# Reshaping a minibinder against a PhnB-like protein

The target is a PhnB-like domain-containing protein from Bacteroidota, and the sequence used here may be just one domain of it.

Target: MNKLFYMSTHISAYINFNGKCREAMTFYQQSLGGTLEFQTVAESPVAGQMPPSMKDQIVHSTLTSGDLKIMASDLTRGPFATGNNITLAVHCSSEEEIRRFFNNLSQGGEIADQLQVMFWGDLFGSLVDKFGIPWLFNLPLKK

The starting design is a helical minibinder of 94 residues: MSSVEEALEEMYEWADEQLRRFRRKLREFLDEEEADELFERAEEAVDSVLEELEEEVEGMDEEDAQEAYLWALMIIYIILDEFWDYLDPVARRQ

Here is the predicted structure of the unmutated complex.
Amino acid sequence: MNKLFYMSTHISAYINFNGKCREAMTFYQQSLGGTLEFQTVAESPVAGQMPPSMKDQIVHSTLTSGDLKIMASDLTRGPFATGNNITLAVHCSSEEEIRRFFNNLSQGGEIADQLQVMFWGDLFGSLVDKFGIPWLFNLPLKK
Amino acid sequence: MSSVEEALEEMYEWADEQLRRFRRKLREFLDEEEADELFERAEEAVDSVLEELEEEVEGMDEEDAQEAYLWALMIIYIILDEFWDYLDPVARRQ
Repeated sequence: MNKLFYMSTHISAYINFNGKCREAMTFYQQSLGGTLEFQTVAESPVAGQMPPSMKDQIVHSTLTSGDLKIMASDLTRGPFATGNNITLAVHCSSEEEIRRFFNNLSQGGEIADQLQVMFWGDLFGSLVDKFGIPWLFNLPLKK
Repeated sequence: MSSVEEALEEMYEWADEQLRRFRRKLREFLDEEEADELFERAEEAVDSVLEELEEEVEGMDEEDAQEAYLWALMIIYIILDEFWDYLDPVARRQ
């Protein structure tokens, strides 16, 4: 080998749903765009080891839209619980994009901060989506 | 063969096939040495998960083992997806 390969340090959103992964990730694709892929229990090497009721459960899924990536599954290790202590921040690249994303993702959810220009100059808004996931959206504007 | 032994065998065979597919794809975009080096890292990571799974499920009942299989599978998908992301910008520049 003439070169060593590295993967740079990064962080990714991985969301655990309790049976709603397909519905949620489909909604995110419709809201944010991109390519969505699912891997089910039925498609897995251990399908025969699982109760038939689990065949449609999502083991892994990815939504990729440009630099935006979300991963999710229906799996948890232990009891399922939800909270409000993590918010996903989307740094948008244009006014058209932030308005579209915010409007789409707010459907069926609750707007916490209406999308507006804040005192520090950014276009900003926040919401909790219909699956209970908190989001915020930000776009720096030129002065 | 026990249910646990059968599931582990299926997991190893499946993982091996996924790694072979990944290797073939790497060679479409990278020279042989670069592809082999990235493949070896992926193989080590996947094998590590399977070895941990094997130790974990020893002595488990069927229901507990089921959860462990799916969790290991999810981790392997994450590993492969991260290595695949490494290639995706290269593939899209075509």

The target's site runs from its N-terminal F5, Y6 and M7, across strands bearing Y14, Q39, V59 and H60, to a largely nonpolar patch around P45, V46, Q49 and M50. The binder lays helix 3 along it, flanked by helices 1 and 2.

All structures and binding effects here are model predictions, not experimental results. Each design applies several replacements together to the parent, the best design so far.

## Y69V+W71L+M74R

This design outperforms the starting sequence in silico. The binder's M74 only packs against target Y14 and L75. Arginine keeps that packing and adds hydrogen bonds to target N16, S73 and the L75 backbone, plausibly because its long stem ends in a polar tip.

The smaller V69 still meets target V46 and M50, while L71 keeps target L75 and R77 but gives up T76. Credit cannot be divided among the three, and all carry forward into the new parent.

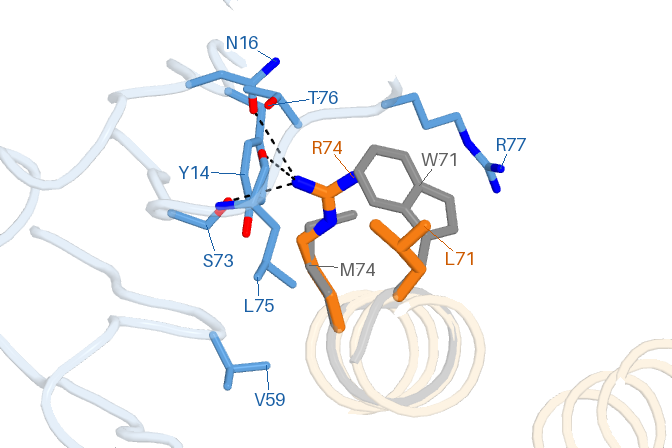
M74R and W71L near target Y14, N16, S73 and L75, with old side chains gray, new ones orange and target residues blue. These views use one predicted model apiece and draw its polar contacts as dashes; some don't hold up in repeat predictions, and the text doesn't count them.

## A7D+E34I+D85E

The predicted loss is large, and no reliable binding pose emerges. In the parent, binder A7 sits against target V46 and Q49, E34 touches target L4, and D85 forms a salt bridge with target K69. A charge in alanine's snug position may be costly, but that is a guess without a pose.

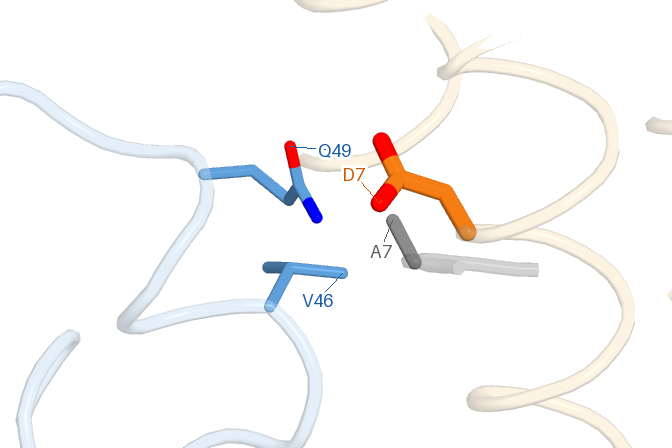
A7D beside target V46 and Q49.

## E33T+L38Q+Y77F

By the score, this design is inferior to the parent. Binder F77 keeps tyrosine's packing on target Q39, V59 and H60. On helix 2, Q38 rests on target F5, which leucine only grazed, and position 33 stays out of contact. These contacts do not explain the drop.

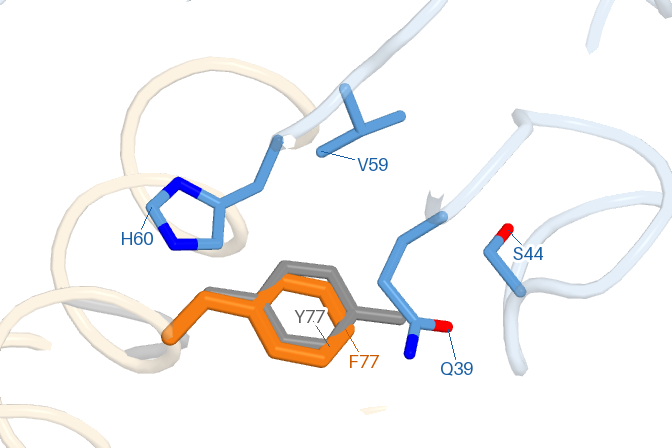
Y77F near target Q39, V59 and H60.

## S3I+E10N+Q66L

Together these replacements bring a predicted gain. On helix 1, I3 packs against target Q49, which serine hardly reached. N10 keeps glutamate's contact with target P45 and adds hydrogen bonds to its backbone and to Q49.

On helix 3, L66 gives up glutamine's backbone hydrogen bond and its contact with target P51, packing instead on Q49 and M50. This patch seems to suit nonpolar cover with a neutral amide alongside. All three replacements join the parent.

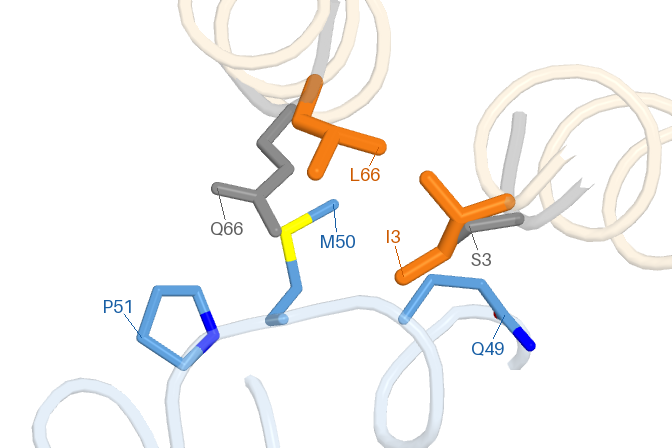
Q66L and S3I around target Q49, M50 and P51.

## R41Q+L66R+A68I

This combination underperforms in silico. Binder Q41 preserves arginine's hydrogen bond to the target's F5 backbone, and I68 merely brushes target R77. R66 trades packing on target Q49 for a backbone hydrogen bond, bringing charge beside M50. Elsewhere, binder L71 loses target L75 and Y86 loses target Y6, which may contribute.

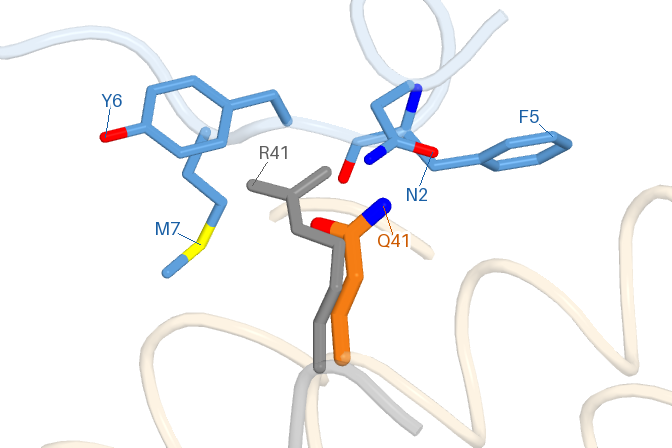
R41Q near target F5, Y6 and M7.

## E37K+A68L+Y77V

The result is far inferior by the score. Binder Y77 spans target Q39, V59 and H60, but valine reaches only H60, probably too short to cover this strand surface. K37 also drops glutamate's contact with target F5, while L68 scarcely meets target R77.

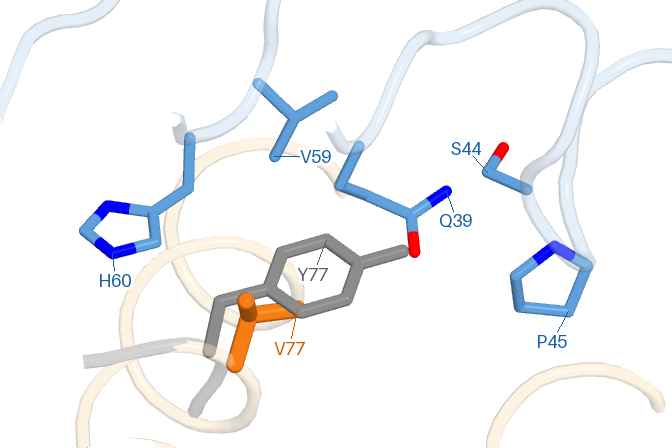
Y77V facing target Q39, V59 and H60.

## E6S+Y77Q+F83W

Here the model gives a large predicted loss. Binder Q77 hydrogen-bonds to target Q39 and touches H60, but leaves V59, so a polar bond may be poor compensation for the ring. S6 retains the contact with target Q49, and position 83 stays peripheral.

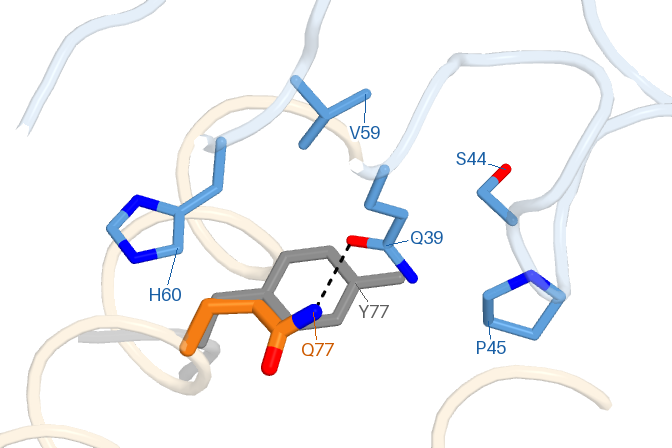
Y77Q beside target Q39, V59 and H60.

## R74W+I78E+F83M

In silico, this design underperforms by a wide margin. Binder W74 packs on target Y14, V59 and L75 and hydrogen-bonds to Y14, yet loses arginine's bonds to N16, S73 and the L75 backbone. E78 puts a charge where isoleucine met the target's Y14 ring. Either could hurt, while M83 makes no lasting contact.

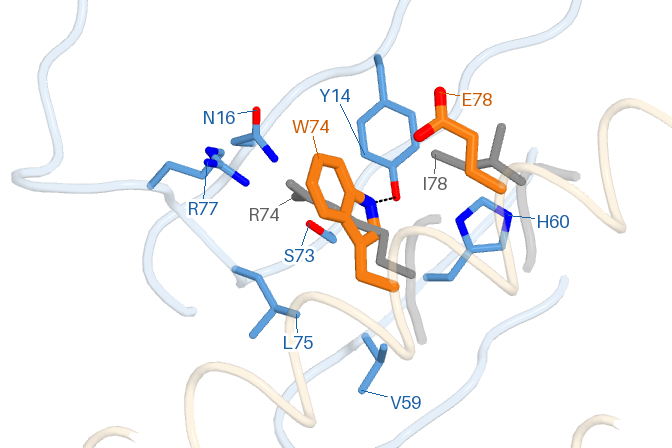
R74W and I78E near target Y14, N16, S73 and L75.

## E37P+L66E+D85N

A steep predicted loss follows. Binder N85 cannot keep aspartate's salt bridge to target K69. E66 shifts from target Q49 toward P51, placing an acid against nonpolar M50. P37 still touches target F5, though proline may distort helix 2.

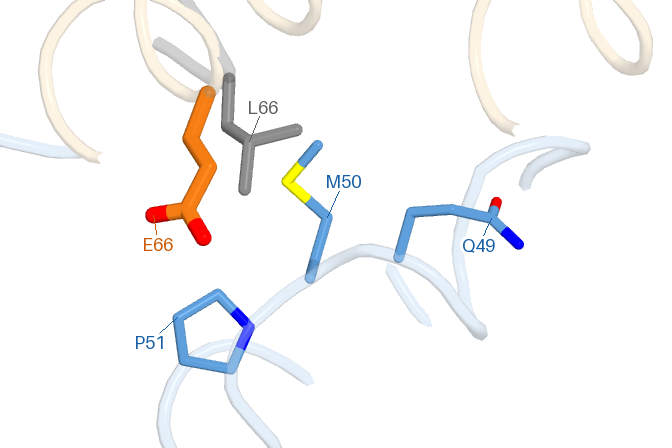
L66E by target Q49, M50 and P51.

## I3T+E6Y+Y77Q

The design is markedly inferior by the score. Binder T3 and Y6 both keep contact with target Q49, while Q77 again bonds to target Q39 and abandons V59. Two large losses with different companions cast suspicion on Y77Q without isolating it.

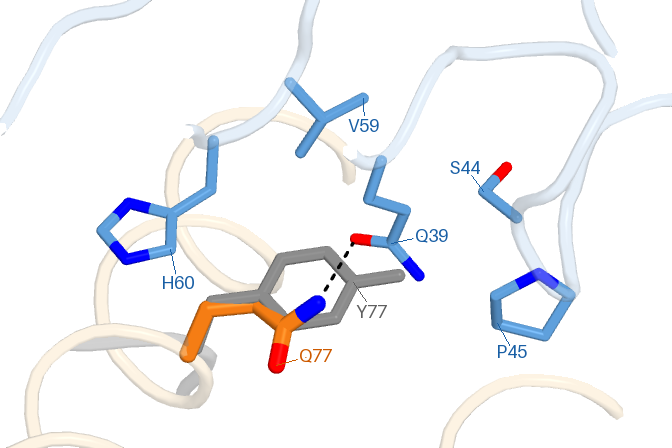
Y77Q alongside target Q39, V59 and H60.

## R41M+V69S+L73I

This set strongly underperforms in silico. Where binder V69 covered target V46 and M50, serine only skims V46, likely leaving that greasy patch underfilled. M41 packs on target F5 but cannot make arginine's backbone hydrogen bond. I73 keeps leucine's partners, target P45 and V59.

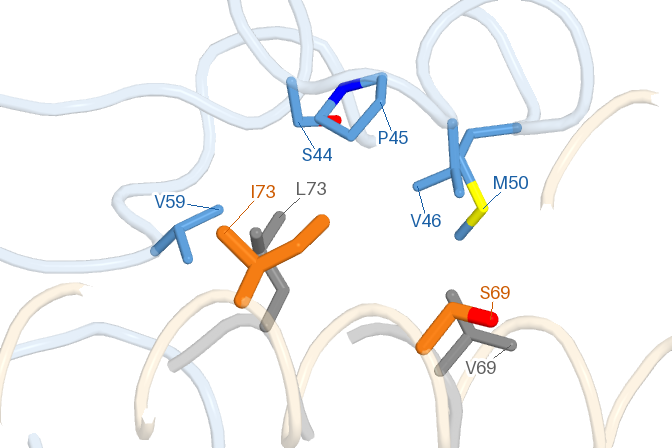
L73I and V69S among target P45, V46, M50 and V59.

## E37K+E56K+L66F

The outcome is a predicted loss. Binder F66 touches target M50 and P51 rather than Q49 and M50, hinting that shape matters here as well as hydrophobicity. K37 again loses target F5, and position 56 has no stable contact before or after.

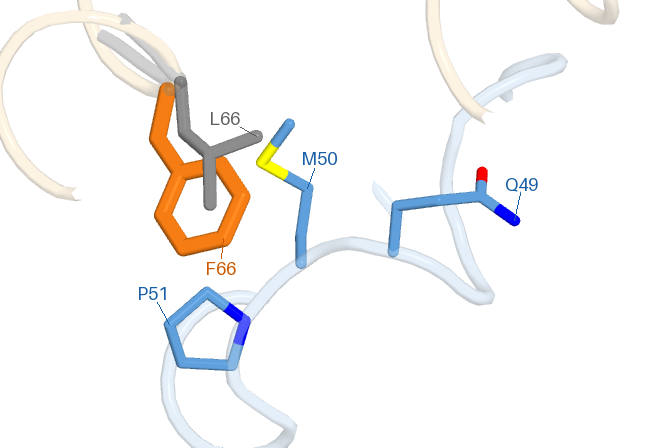
L66F next to target Q49, M50 and P51.

## N10L+L38K+R74V

By the score, this design is far inferior. Binder L10 loses asparagine's bonds to target P45 and Q49. V74 packs on target V59 and L75 but makes none of arginine's hydrogen bonds. K38 gains a bond to the target's F5 backbone, apparently too little to offset the two lost polar anchors.

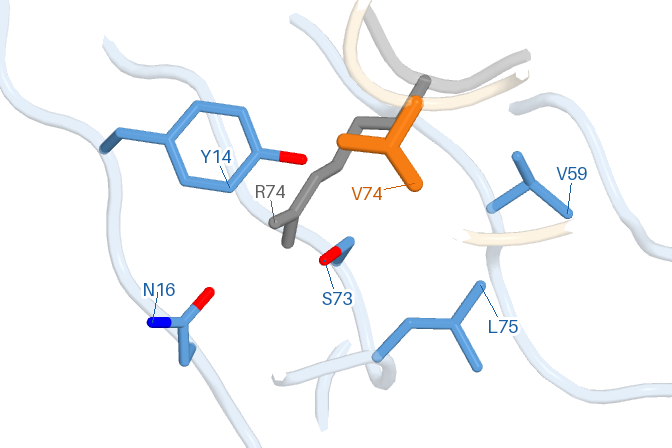
R74V near target Y14, N16, V59, S73 and L75.

## E37Y+L70F+L73F

These replacements produce a large predicted loss, with no dependable pose. In the parent, binder E37 touches target F5, L70 nestles among target V41, M50, M54 and L75, and L73 meets target P45 and V59. Two rings may overcrowd the space those leucines fill.

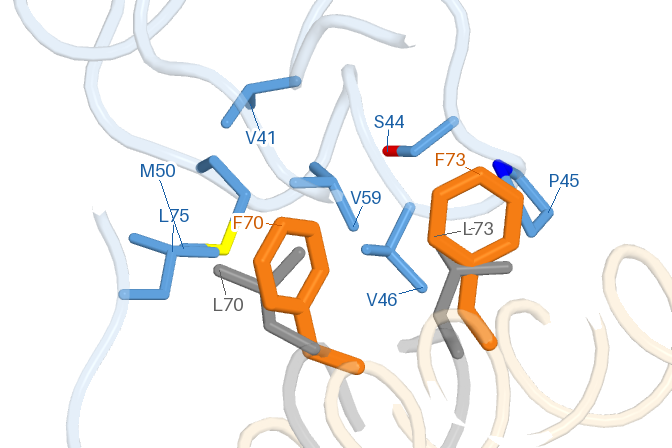
L70F and L73F near target V41, P45, M50, V59 and L75.

## R41M+Y77N+E82R

This design underperforms the parent in silico. Binder N77, like glutamine, bonds to target Q39 but loses V59, and M41 gives up the bond to the target's F5 backbone. R82 trades glutamate's hydrogen bond with target H10 for packing on M7 and H10 and a bond to the S8 backbone. That may soften the loss, which is milder than with either Y77Q design.

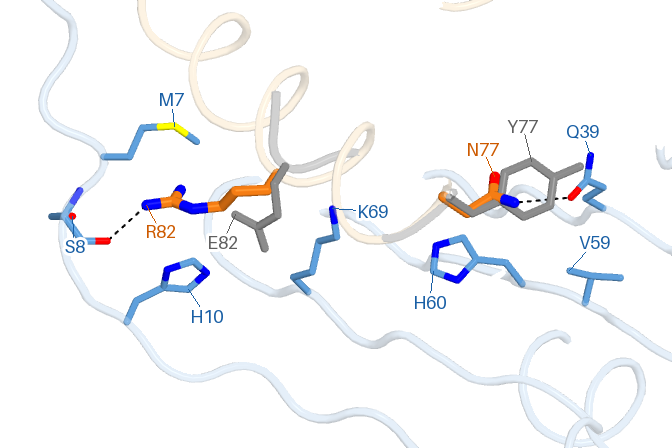
Y77N and E82R with target M7, S8, H10, Q39 and H60.

## E34D+E37R+L66T

The predicted loss is substantial. Binder D34 and R37 both lose the glutamates' packing on target F5, and T66 keeps target M50 but not Q49. Binder L70, L71 and R74 also lose interactions with target L75, suggesting that the disturbance reaches the center of the interface.

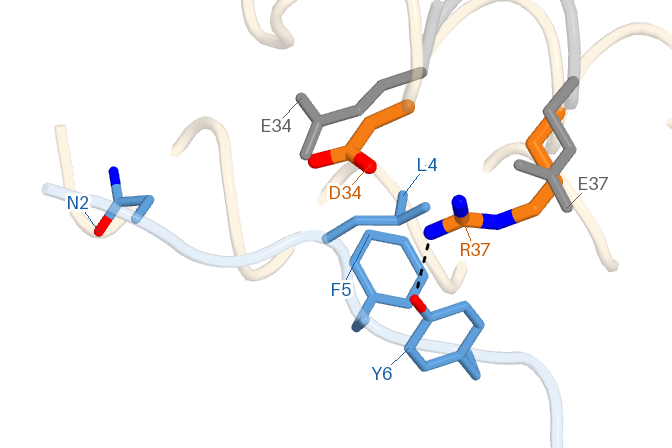
E34D and E37R beside target L4, F5 and Y6.

## M11W+R74F+E82W

This design is much inferior by the score, and its placement on the target is uncertain. The parent's M11 packs on target V46, E82 bonds to target H10, and R74 bonds to target N16, S73 and L75. Phenylalanine cannot supply those bonds, and the tryptophans may be too bulky.

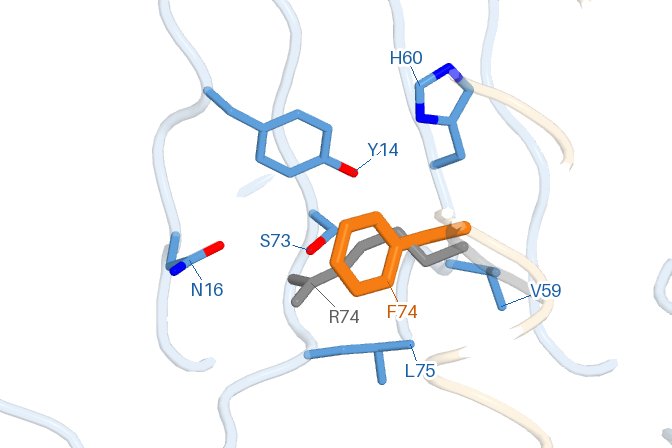
R74F near target Y14, N16, S73 and L75.

## The final design

The best design combines Y69V+W71L+M74R with S3I+E10N+Q66L. It far outperforms the start in silico, and its interface is predicted with confidence.

Final sequence: MSIVEEALENMYEWADEQLRRFRRKLREFLDEEEADELFERAEEAVDSVLEELEEEVEGMDEEDALEAVLLALRIIYIILDEFWDYLDPVARRQ

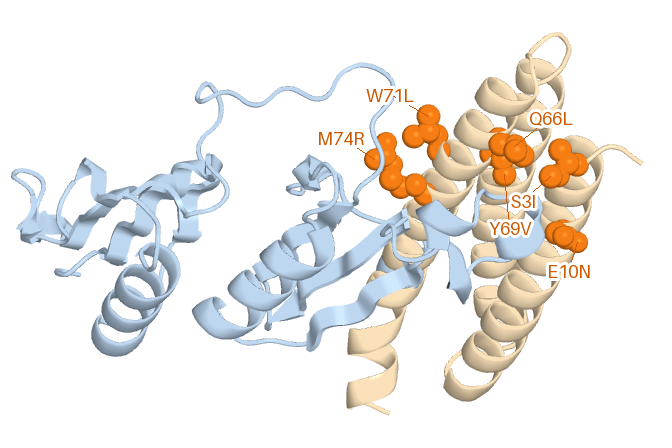
The final complex, with the target pale blue, the binder pale orange and side chains that differ from the start as orange spheres.

## What this target wants

Because replacements came in groups, single-position preferences remain inferences. The predictions favor a helix 3 with medium-sized aliphatic side chains at 66, 69, 70, 71 and 73, covering target P45, V46, M50, V59 and L75. They favor arginine at binder position 74, bonding to target N16, S73 and L75, and tyrosine at 77, spanning target Q39, V59 and H60. Beside these, nonpolar I78 meets target Y14.

On helix 1, the favored pattern is I3, a small A7 and a hydrogen-bonding N10 around target P45, V46 and Q49. Binder E34, E37, R41 and Y86 hold the target's N-terminal segment, and acidic D85 pairs with target K69.

The predictions argue against charge at binder positions 7, 66 or 78, rings at 70 and 73, serine at 69, and giving up R74 or Y77. A new hydrogen bond alone does not promise a predicted gain, especially when nonpolar packing is lost with it.